Q: The target is a DUF995 domain-containing protein from Hyphomicrobiales.

Target sequence: MPIRALAFSLIIAGFAGGVSAAGAAETFRQLKGSEIAARFKGMEFTDDEVHWAYVFDRSGRLSSFSMGKKGTGAWRVEKDKLCLDRGSEQGCYEVWTSSRNAQLRQPGSDIFEEGILQTPAARQ

Starting nanobody, numbered sequentially: EVQLVESGGGLVQAGGSLRLSCVASGITDIIENVAWYRQPPGNERDWVATIQPDDADFADSVKGRFTVSRDNAKNTLYLQMNSLEPEDTATYYCWDRSKDIWGQGTLVTVSS

Modelled complex:
């Protein structure tokens, strides 16, 4: 259904063009090997509403924050996958990224975790 | 608006060296968390190196040949490329991972 007038009018750059994010059709690329480690080391993986976050310490320590809960775990890269030990959960994931957006995909599953990678927020 | 500008690309013979620069403009903040990527002709972008305040990481294909450095007075990051090989031919980009800003790229051609 072509409701282009309303949605595309909101995109019109009356606000200084170039602000519209016309994401490319191909947006996610699988990371492999040492690029995975380089992408996550020292960074925070979180949703944009900050309901959960994982901080990837350079030592391989993982800190988790979810709904007021704090946790500790570990992370490493094995065979082109990001492996997480989150306490009661352990798994290795394919990493797919588009700029700062990242998806942790389990092979053979249509379900994935999605978030952004950013500099860790200060936490009390 | 912040922009990143790469420079220093050019034509060099195999075994030679080039130094690429990534300079930030439009801000006074020092660029601290940057990655270098390259896109060979007809191929996808490949990761080359990452520089953070306390560490640097390199793709296996460039370890020992490429190094990174910074000049905070000029708000500039450098990629020093030594022992260049034809396979290093690509457009090289810098990416500020904190601000999610990409530069326009600089072409490096390594002839055999």
């Amino acid at each position: 259904m072509p409701i282009r007038a309303l949605a595309f009018s909101l995109i019109i750059a009356g606000f200084a063009g170039g602000v519209s994010a016309a994401g490319a059709a191909e947006t996610f690329r699988q990371l492999k090997g040492s690029e995975i480690a380089a992408r996550f080391k020292g960074m925070e993986f979180t949703d944009d509403e900050v309901h959960w976050a994982y901080v990837f310490d350079r030592s391989g320590r993982l800190s988790s924050f979810s709904m007021g809960k704090k946790g500790t775990g570990a992370w490493r890269v094995e065979k082109d996958k990001l492996c997480l030990d989150r306490g009661s959960e352990q798994g290795c994931y394919e990493v797919w990224t588009s700029s700062r957006n990242a998806q942790l995909r389990q092979p053979g599953s249509d379900i994935f975790e999605e978030g952004i990678l950013q500099t860790p927020a200060a936490r009390q | 608006e912040v922009q990143l500008v790469e420079s220093g690309g050019g034509l060099v013979q195999a075994g030679g060296s080039l130094r690429l620069s990534c300079v930030a403009s439009g801000i006074t903040d020092i660029i601290e968390n940057v990655a270098w990527y390259r896109q060979p002709p007809g191929n996808e972008r490949d990761w080359v190196a990452t520089i953070q305040p306390d560490d640097a990481d390199f793709a296996d294909s460039v370890k020992g040949r490429f190094t990174v450095s910074r000049d905070n007075a000029k708000n500039t990051l450098y990629l020093q490329m030594n022992s260049l090989e034809p396979e290093d031919t690509a457009t090289y980009y810098c990416w500020d991972r904190s601000k999610d800003i990409w530069g326009q790229g600089t072409l490096v051609t390594v002839s055999s």

A: All structures and outcomes here come from a structure prediction model, and none has been tested experimentally.

Q: What does Asp55Glu, in the binder's CDR2, do?

A: It is predicted to diminish binding sharply. Asp55 forms a salt bridge with the target's Lys41, whereas the glutamate variant has no reliable pose. The charge is unchanged, so the extra length may be the problem in this arrangement of the loop.

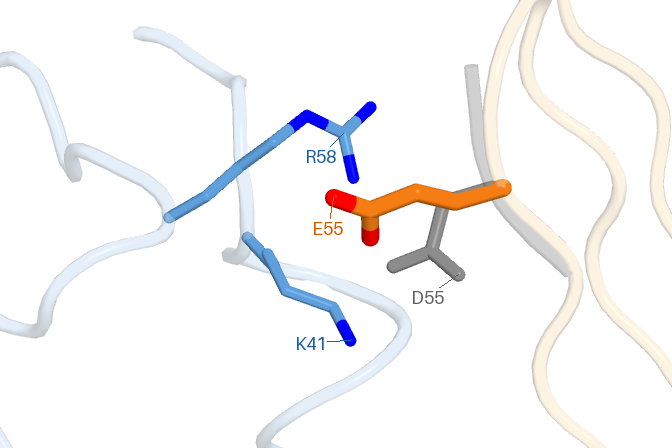
Asp55Glu overlaid on the earlier pose near Lys41 and Arg58, with the old side chain gray, the new one orange and target residues blue. Each close-up shows one of several predicted models, with close polar atoms joined by dashes; a bond that most other predictions lack is treated as absent in the text.

Q: How does Asp100Leu, in CDR3, fare?

A: It underperforms badly in silico. Asp100 hydrogen bonds to Ser99 in a target loop. Leucine is similar in size but its side chain cannot hydrogen bond, which may be why the model no longer places the binder with confidence.

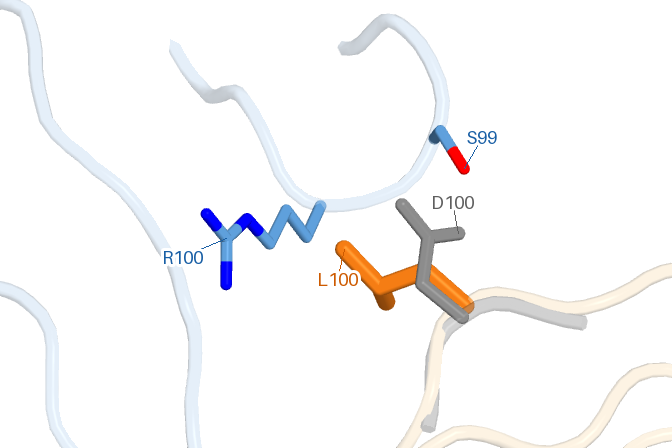
Asp100Leu overlaid on the earlier pose, with the target's Ser99 and Arg100.

Q: And Arg97Lys, also in CDR3?

A: This design is expected to be a far weaker binder. Arg97 hydrogen bonds to the backbone of the target's Ala38, despite lying near the like-charged Arg39. Lysine keeps the charge but yields no dependable pose, suggesting that arginine's reach and broad guanidinium group matter.

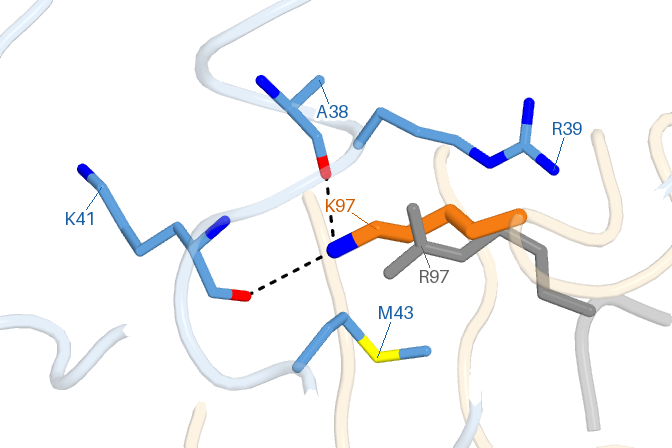
Arg97Lys with the target's Ala38, Arg39, Lys41 and Met43.

Q: What about Phe58Ile, in CDR2?

A: Predicted binding is about the same, so the starting design remains the current lead. The binder's Phe58 only grazes the target's Ser34, and isoleucine makes no lasting contact. There seems to be little to lose here.

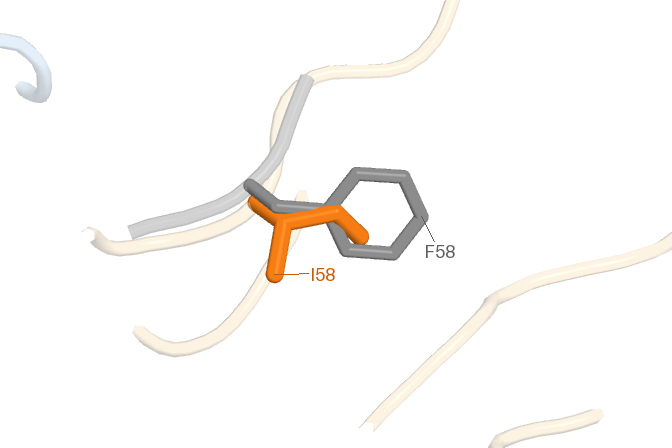
Phe58Ile, with no target residue close enough to draw.

Q: What happens with Asp55Tyr?

A: The model predicts a large loss of binding and cannot settle on a pose. Tyrosine removes the charge that pairs with the target's Lys41 and adds a bulky ring. Together with the glutamate result, this suggests that the starting loop needs a short acid here.

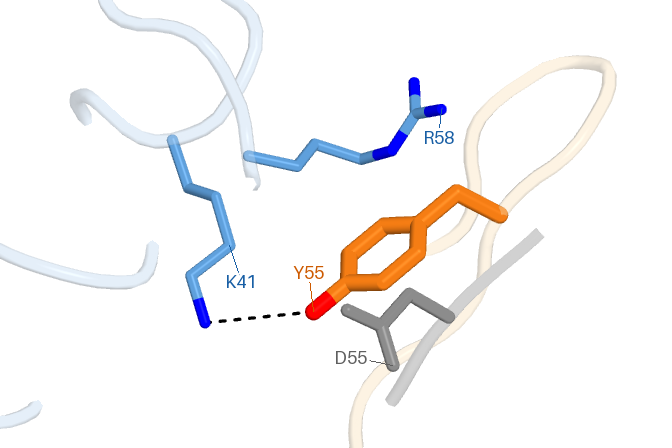
Asp55Tyr with the target's Lys41 and Arg58.

Q: How does Asp57Tyr, further along CDR2, compare?

A: It heavily underperforms the current lead in silico. Asp57 rests against the target's Ala38 and makes a salt bridge with Lys41. A large neutral ring cannot replace that pairing and may not fit, and the complex becomes uncertain.

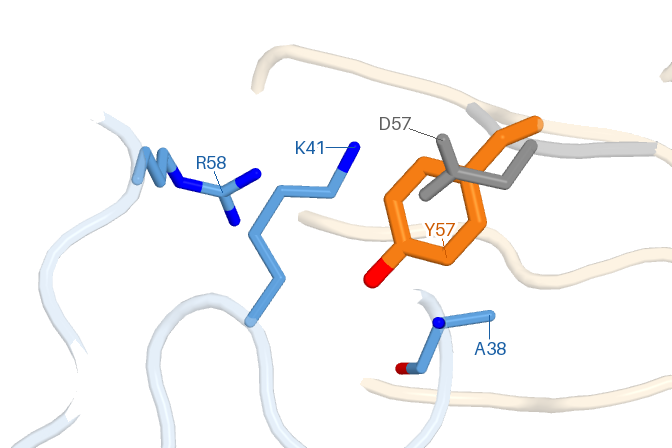
Asp57Tyr overlaid on the earlier pose, with the target's Ala38, Lys41 and Arg58.

Q: What is the result of Asp100Ser?

A: A much weaker binder is expected. Serine could in principle replace Asp100's hydrogen bond to the target's Ser99, yet no trustworthy pose emerges. Since leucine fares similarly, the carboxylate itself probably matters, perhaps because the target's Arg100 is nearby.

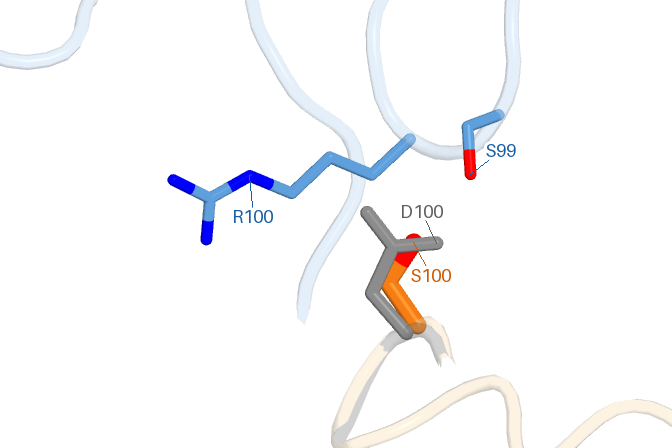
Asp100Ser overlaid on the earlier pose, with the target's Ser99 and Arg100.

Q: What does Pro53Gly do in CDR2?

A: It is predicted to boost binding, and this design becomes the current lead. Neither proline nor glycine has a steady contact with the target, but their neighbors change partners. The binder's Gln52 trades its hydrogen bond to the Lys41 backbone for one to the Gly42 backbone, and packs against that glycine. Asp55 leaves Lys41 and settles against the target's Arg58.

Proline restricts the backbone while glycine frees it, so the likely explanation is that CDR2 can now adopt a better-fitting shape.

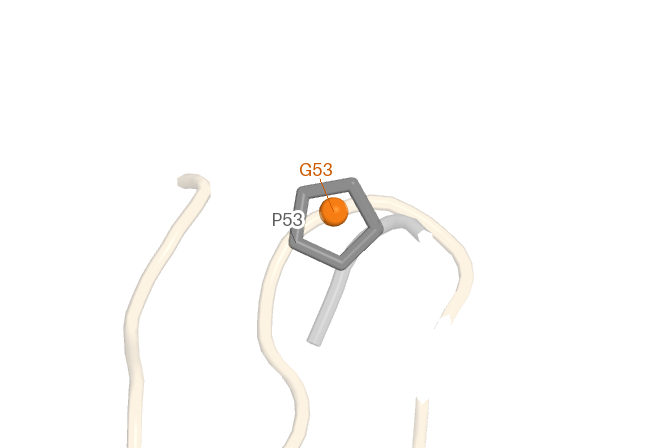
Pro53Gly, with no target residue close enough to draw.

Q: With Gly53 in place, how does Arg97Asn fare?

A: It underperforms in silico. In the current lead, Arg97 bonds to the target's Ala38 backbone and packs against Met43. The shorter asparagine only brushes Met43, Arg100 and Leu117. CDR2 is affected too: Gln52 loses its hold on Gly42, and Asp57 gives up a salt bridge with Arg58 while coming to rest on Ala38. Removing the like charge near Arg39 apparently does not make up for losing arginine's contacts.

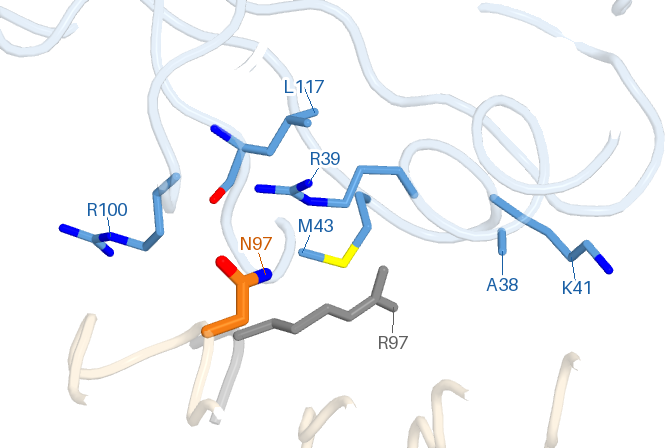
Arg97Asn with the target's Ala38, Arg39, Met43, Arg100 and Leu117.

Q: What about Gln52Tyr, in CDR2?

A: Binding is predicted to diminish greatly. Gln52 lies against the target's Gly42 and hydrogen bonds to its backbone and to Arg58. With tyrosine the placement is unreliable. A rigid ring probably struggles to reproduce the bonds of a slim, flexible amide.

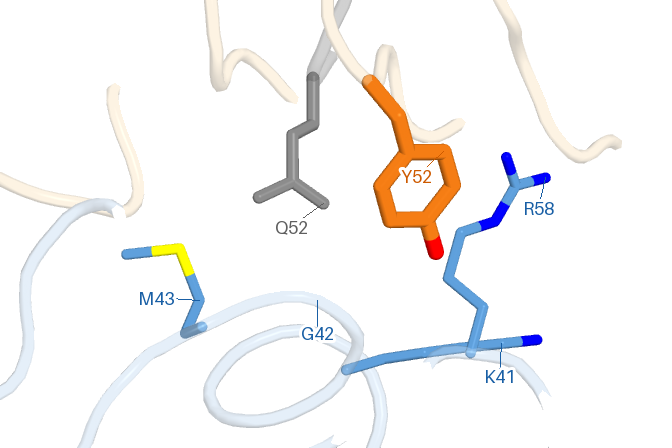
Gln52Tyr with the target's Lys41, Gly42, Met43 and Arg58.

Q: And Asp57Glu?

A: This is expected to be a much weaker binder. Asp57 now forms salt bridges with both Lys41 and Arg58 of the target. Glutamate has the same charge but gives no convincing pose, so the position of the carboxylate appears to be tightly constrained.

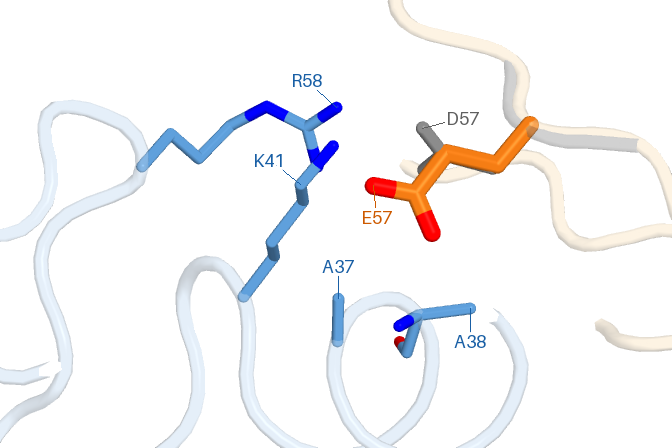
Asp57Glu overlaid on the earlier pose, with the target's Ala38, Lys41 and Arg58.

Q: How does Phe58Tyr do?

A: It performs on a par with the current lead in silico and is not carried forward. Phenylalanine's glancing contact with the target's Ser34 disappears, and the added hydroxyl finds no steady partner. As with isoleucine, the position seems peripheral.

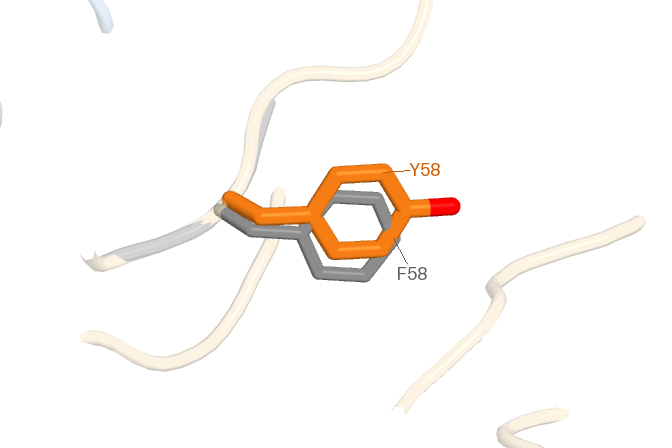
Phe58Tyr, with no target residue close enough to draw.

Q: What does Asp55Glu do in the Gly53 background?

A: Predicted binding is essentially unchanged, and the current lead keeps aspartate. Here Asp55 packs against the target's Arg58 and forms a salt bridge with it, while glutamate retains only the packing. The same mutation is very costly in the starting design, so the freer loop may accommodate the extra length, or depend less on this residue. A mutation's effect can change with its neighbors.

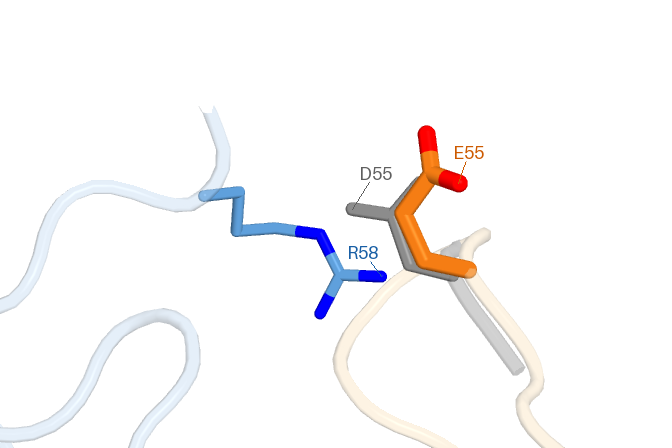
Asp55Glu with the target's Arg58.

Q: What is the effect of Ser98Asp, in CDR3?

A: It outperforms the current lead in silico and takes its place. Ser98 hydrogen bonds to the target's Thr119. Aspartate keeps that interaction, packs against Thr119 and bonds to its backbone as well, while its own backbone hydrogen bonds to the target's Arg100. In CDR1, the binder's Asn33 also gains a hydrogen bond to Thr119.

A carboxylate can accept hydrogen bonds through both oxygens, and its charge suits a surface near arginine. This richer network plausibly explains the gain.

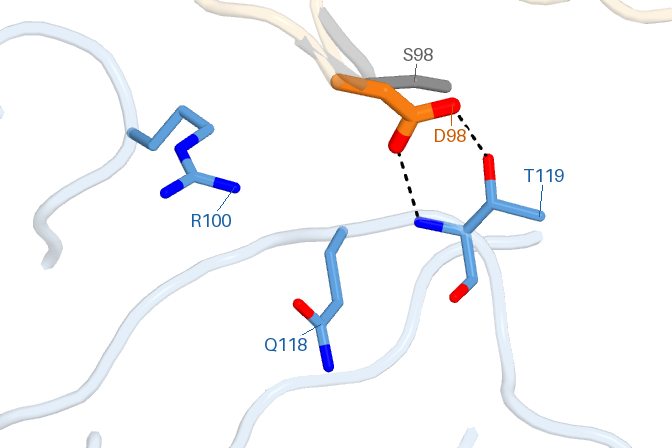
Ser98Asp with the target's Arg100, Gln118 and Thr119.

Q: With both Gly53 and Asp98 present, what does Gln52Tyr do?

A: It is expected to be a weaker binder. In the current lead, Gln52 bonds to the target's Arg58 and to the backbones of Lys41 and Gly42. Tyrosine keeps the Gly42 bond, packs against Gly42, Met43 and Arg58, and reaches Thr119 with a new hydrogen bond. However, the bonds to Lys41 and Arg58 go, the binder shifts, and Asp57 loses its salt bridge with Arg58. The added packing seems not to repay the disturbed polar network.

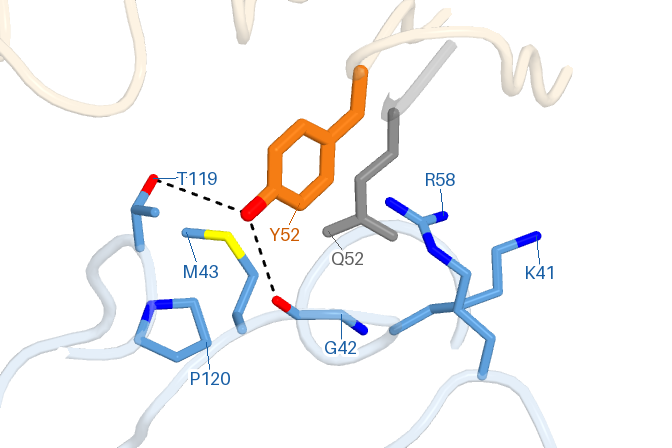
Gln52Tyr with the target's Lys41, Gly42, Met43, Arg58 and Thr119.

Q: What happens with Asp57Gly?

A: The prediction is a steep drop in binding, with no well-defined pose. Glycine has no side chain to pair with the target's Lys41 and Arg58. Larger, longer and smaller replacements all fare poorly, which points to a need for both aspartate's charge and its length.

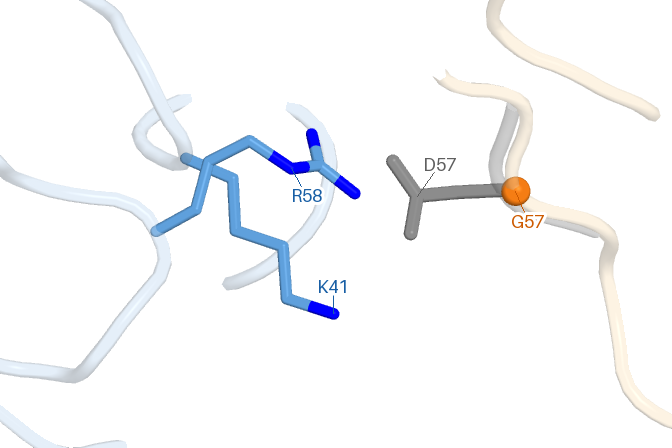
Asp57Gly overlaid on the earlier pose, with the target's Lys41 and Arg58.

Q: How about Asp29Ser, in CDR1?

A: It is expected to bind about as well as the current lead, which stays unchanged. Neither residue makes a persistent contact with the target, so this charge appears dispensable.

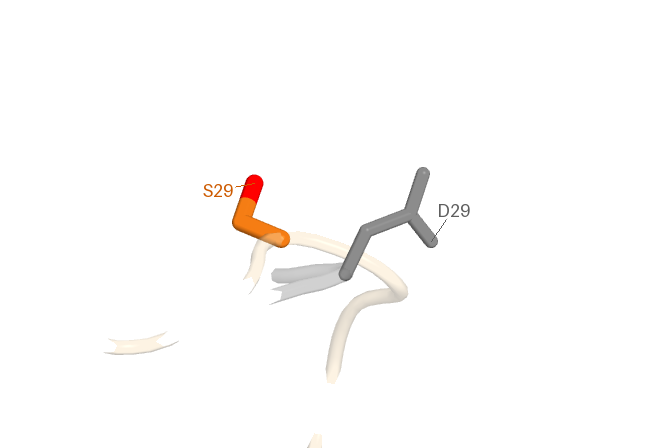
Asp29Ser, with no target residue close enough to draw.

Q: And Asn33Gly, also in CDR1?

A: It underperforms by a wide margin in silico. Asn33 hydrogen bonds to the target's Thr119, and glycine has no steady contact. Elsewhere, the binder's Tyr37 stops packing against Glu35 and Gln52 loses Gly42, although Asp57 gains contact with Ala38. These scattered changes suggest that Asn33 helps seat the whole binder, or that glycine loosens the surrounding backbone.

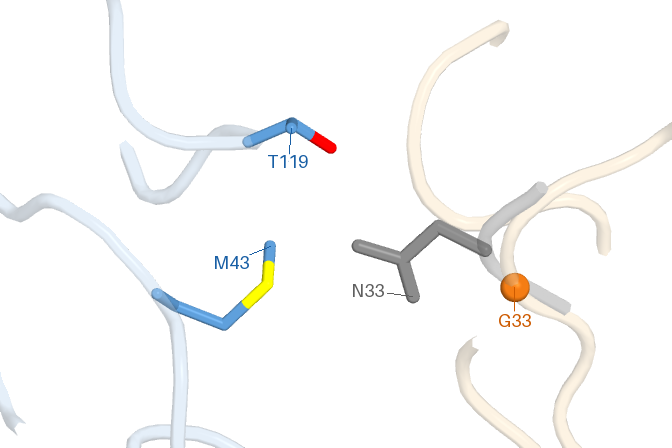
Asn33Gly with the target's Met43 and Thr119.

Q: Which design comes out best overall?

A: Pro53Gly + Ser98Asp. It far outperforms the starting design in silico, though its modelled interface is only moderately confident.

Final sequence: EVQLVESGGGLVQAGGSLRLSCVASGITDIIENVAWYRQPPGNERDWVATIQGDDADFADSVKGRFTVSRDNAKNTLYLQMNSLEPEDTATYYCWDRDKDIWGQGTLVTVSS

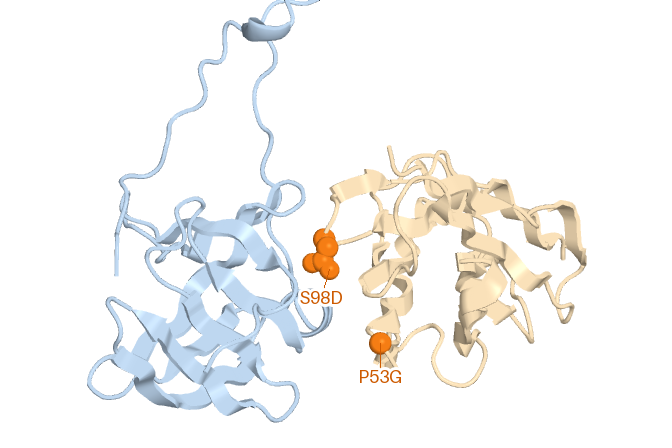
The final complex, with the target pale blue, the binder pale orange and the Pro53Gly + Ser98Asp positions as orange spheres.

Q: What does this target want from a binder?

A: The predictions favor short acids and well-placed hydrogen bonds against a largely basic surface. In CDR2, that means Asp57 pairing with the target's Lys41 and Arg58, a slim Gln52 along the backbone of Lys41 and Gly42, and a flexible Gly53. With that glycine present, either acid serves at position 55.

In CDR3, they favor Arg97 reaching the target's Ala38 and Met43, Asp98 engaging Thr119 and Arg100, and Asp100 bonding to Ser99, with CDR1's Asn33 also holding Thr119. The binder's Tyr37, Trp47 and Trp95 contact the target's Glu35, Ala38 and Arg39 respectively, but no mutation tests their importance. Binder positions 29 and 58 tolerate the changes tried.

The predictions argue against tyrosine at binder positions 52, 55 and 57, and against removing the side chains of Asn33 or Asp57 or the charge of Asp100. Even Arg97Lys and Asp57Glu are strongly disfavored, so at those positions shape and reach appear to matter along with charge.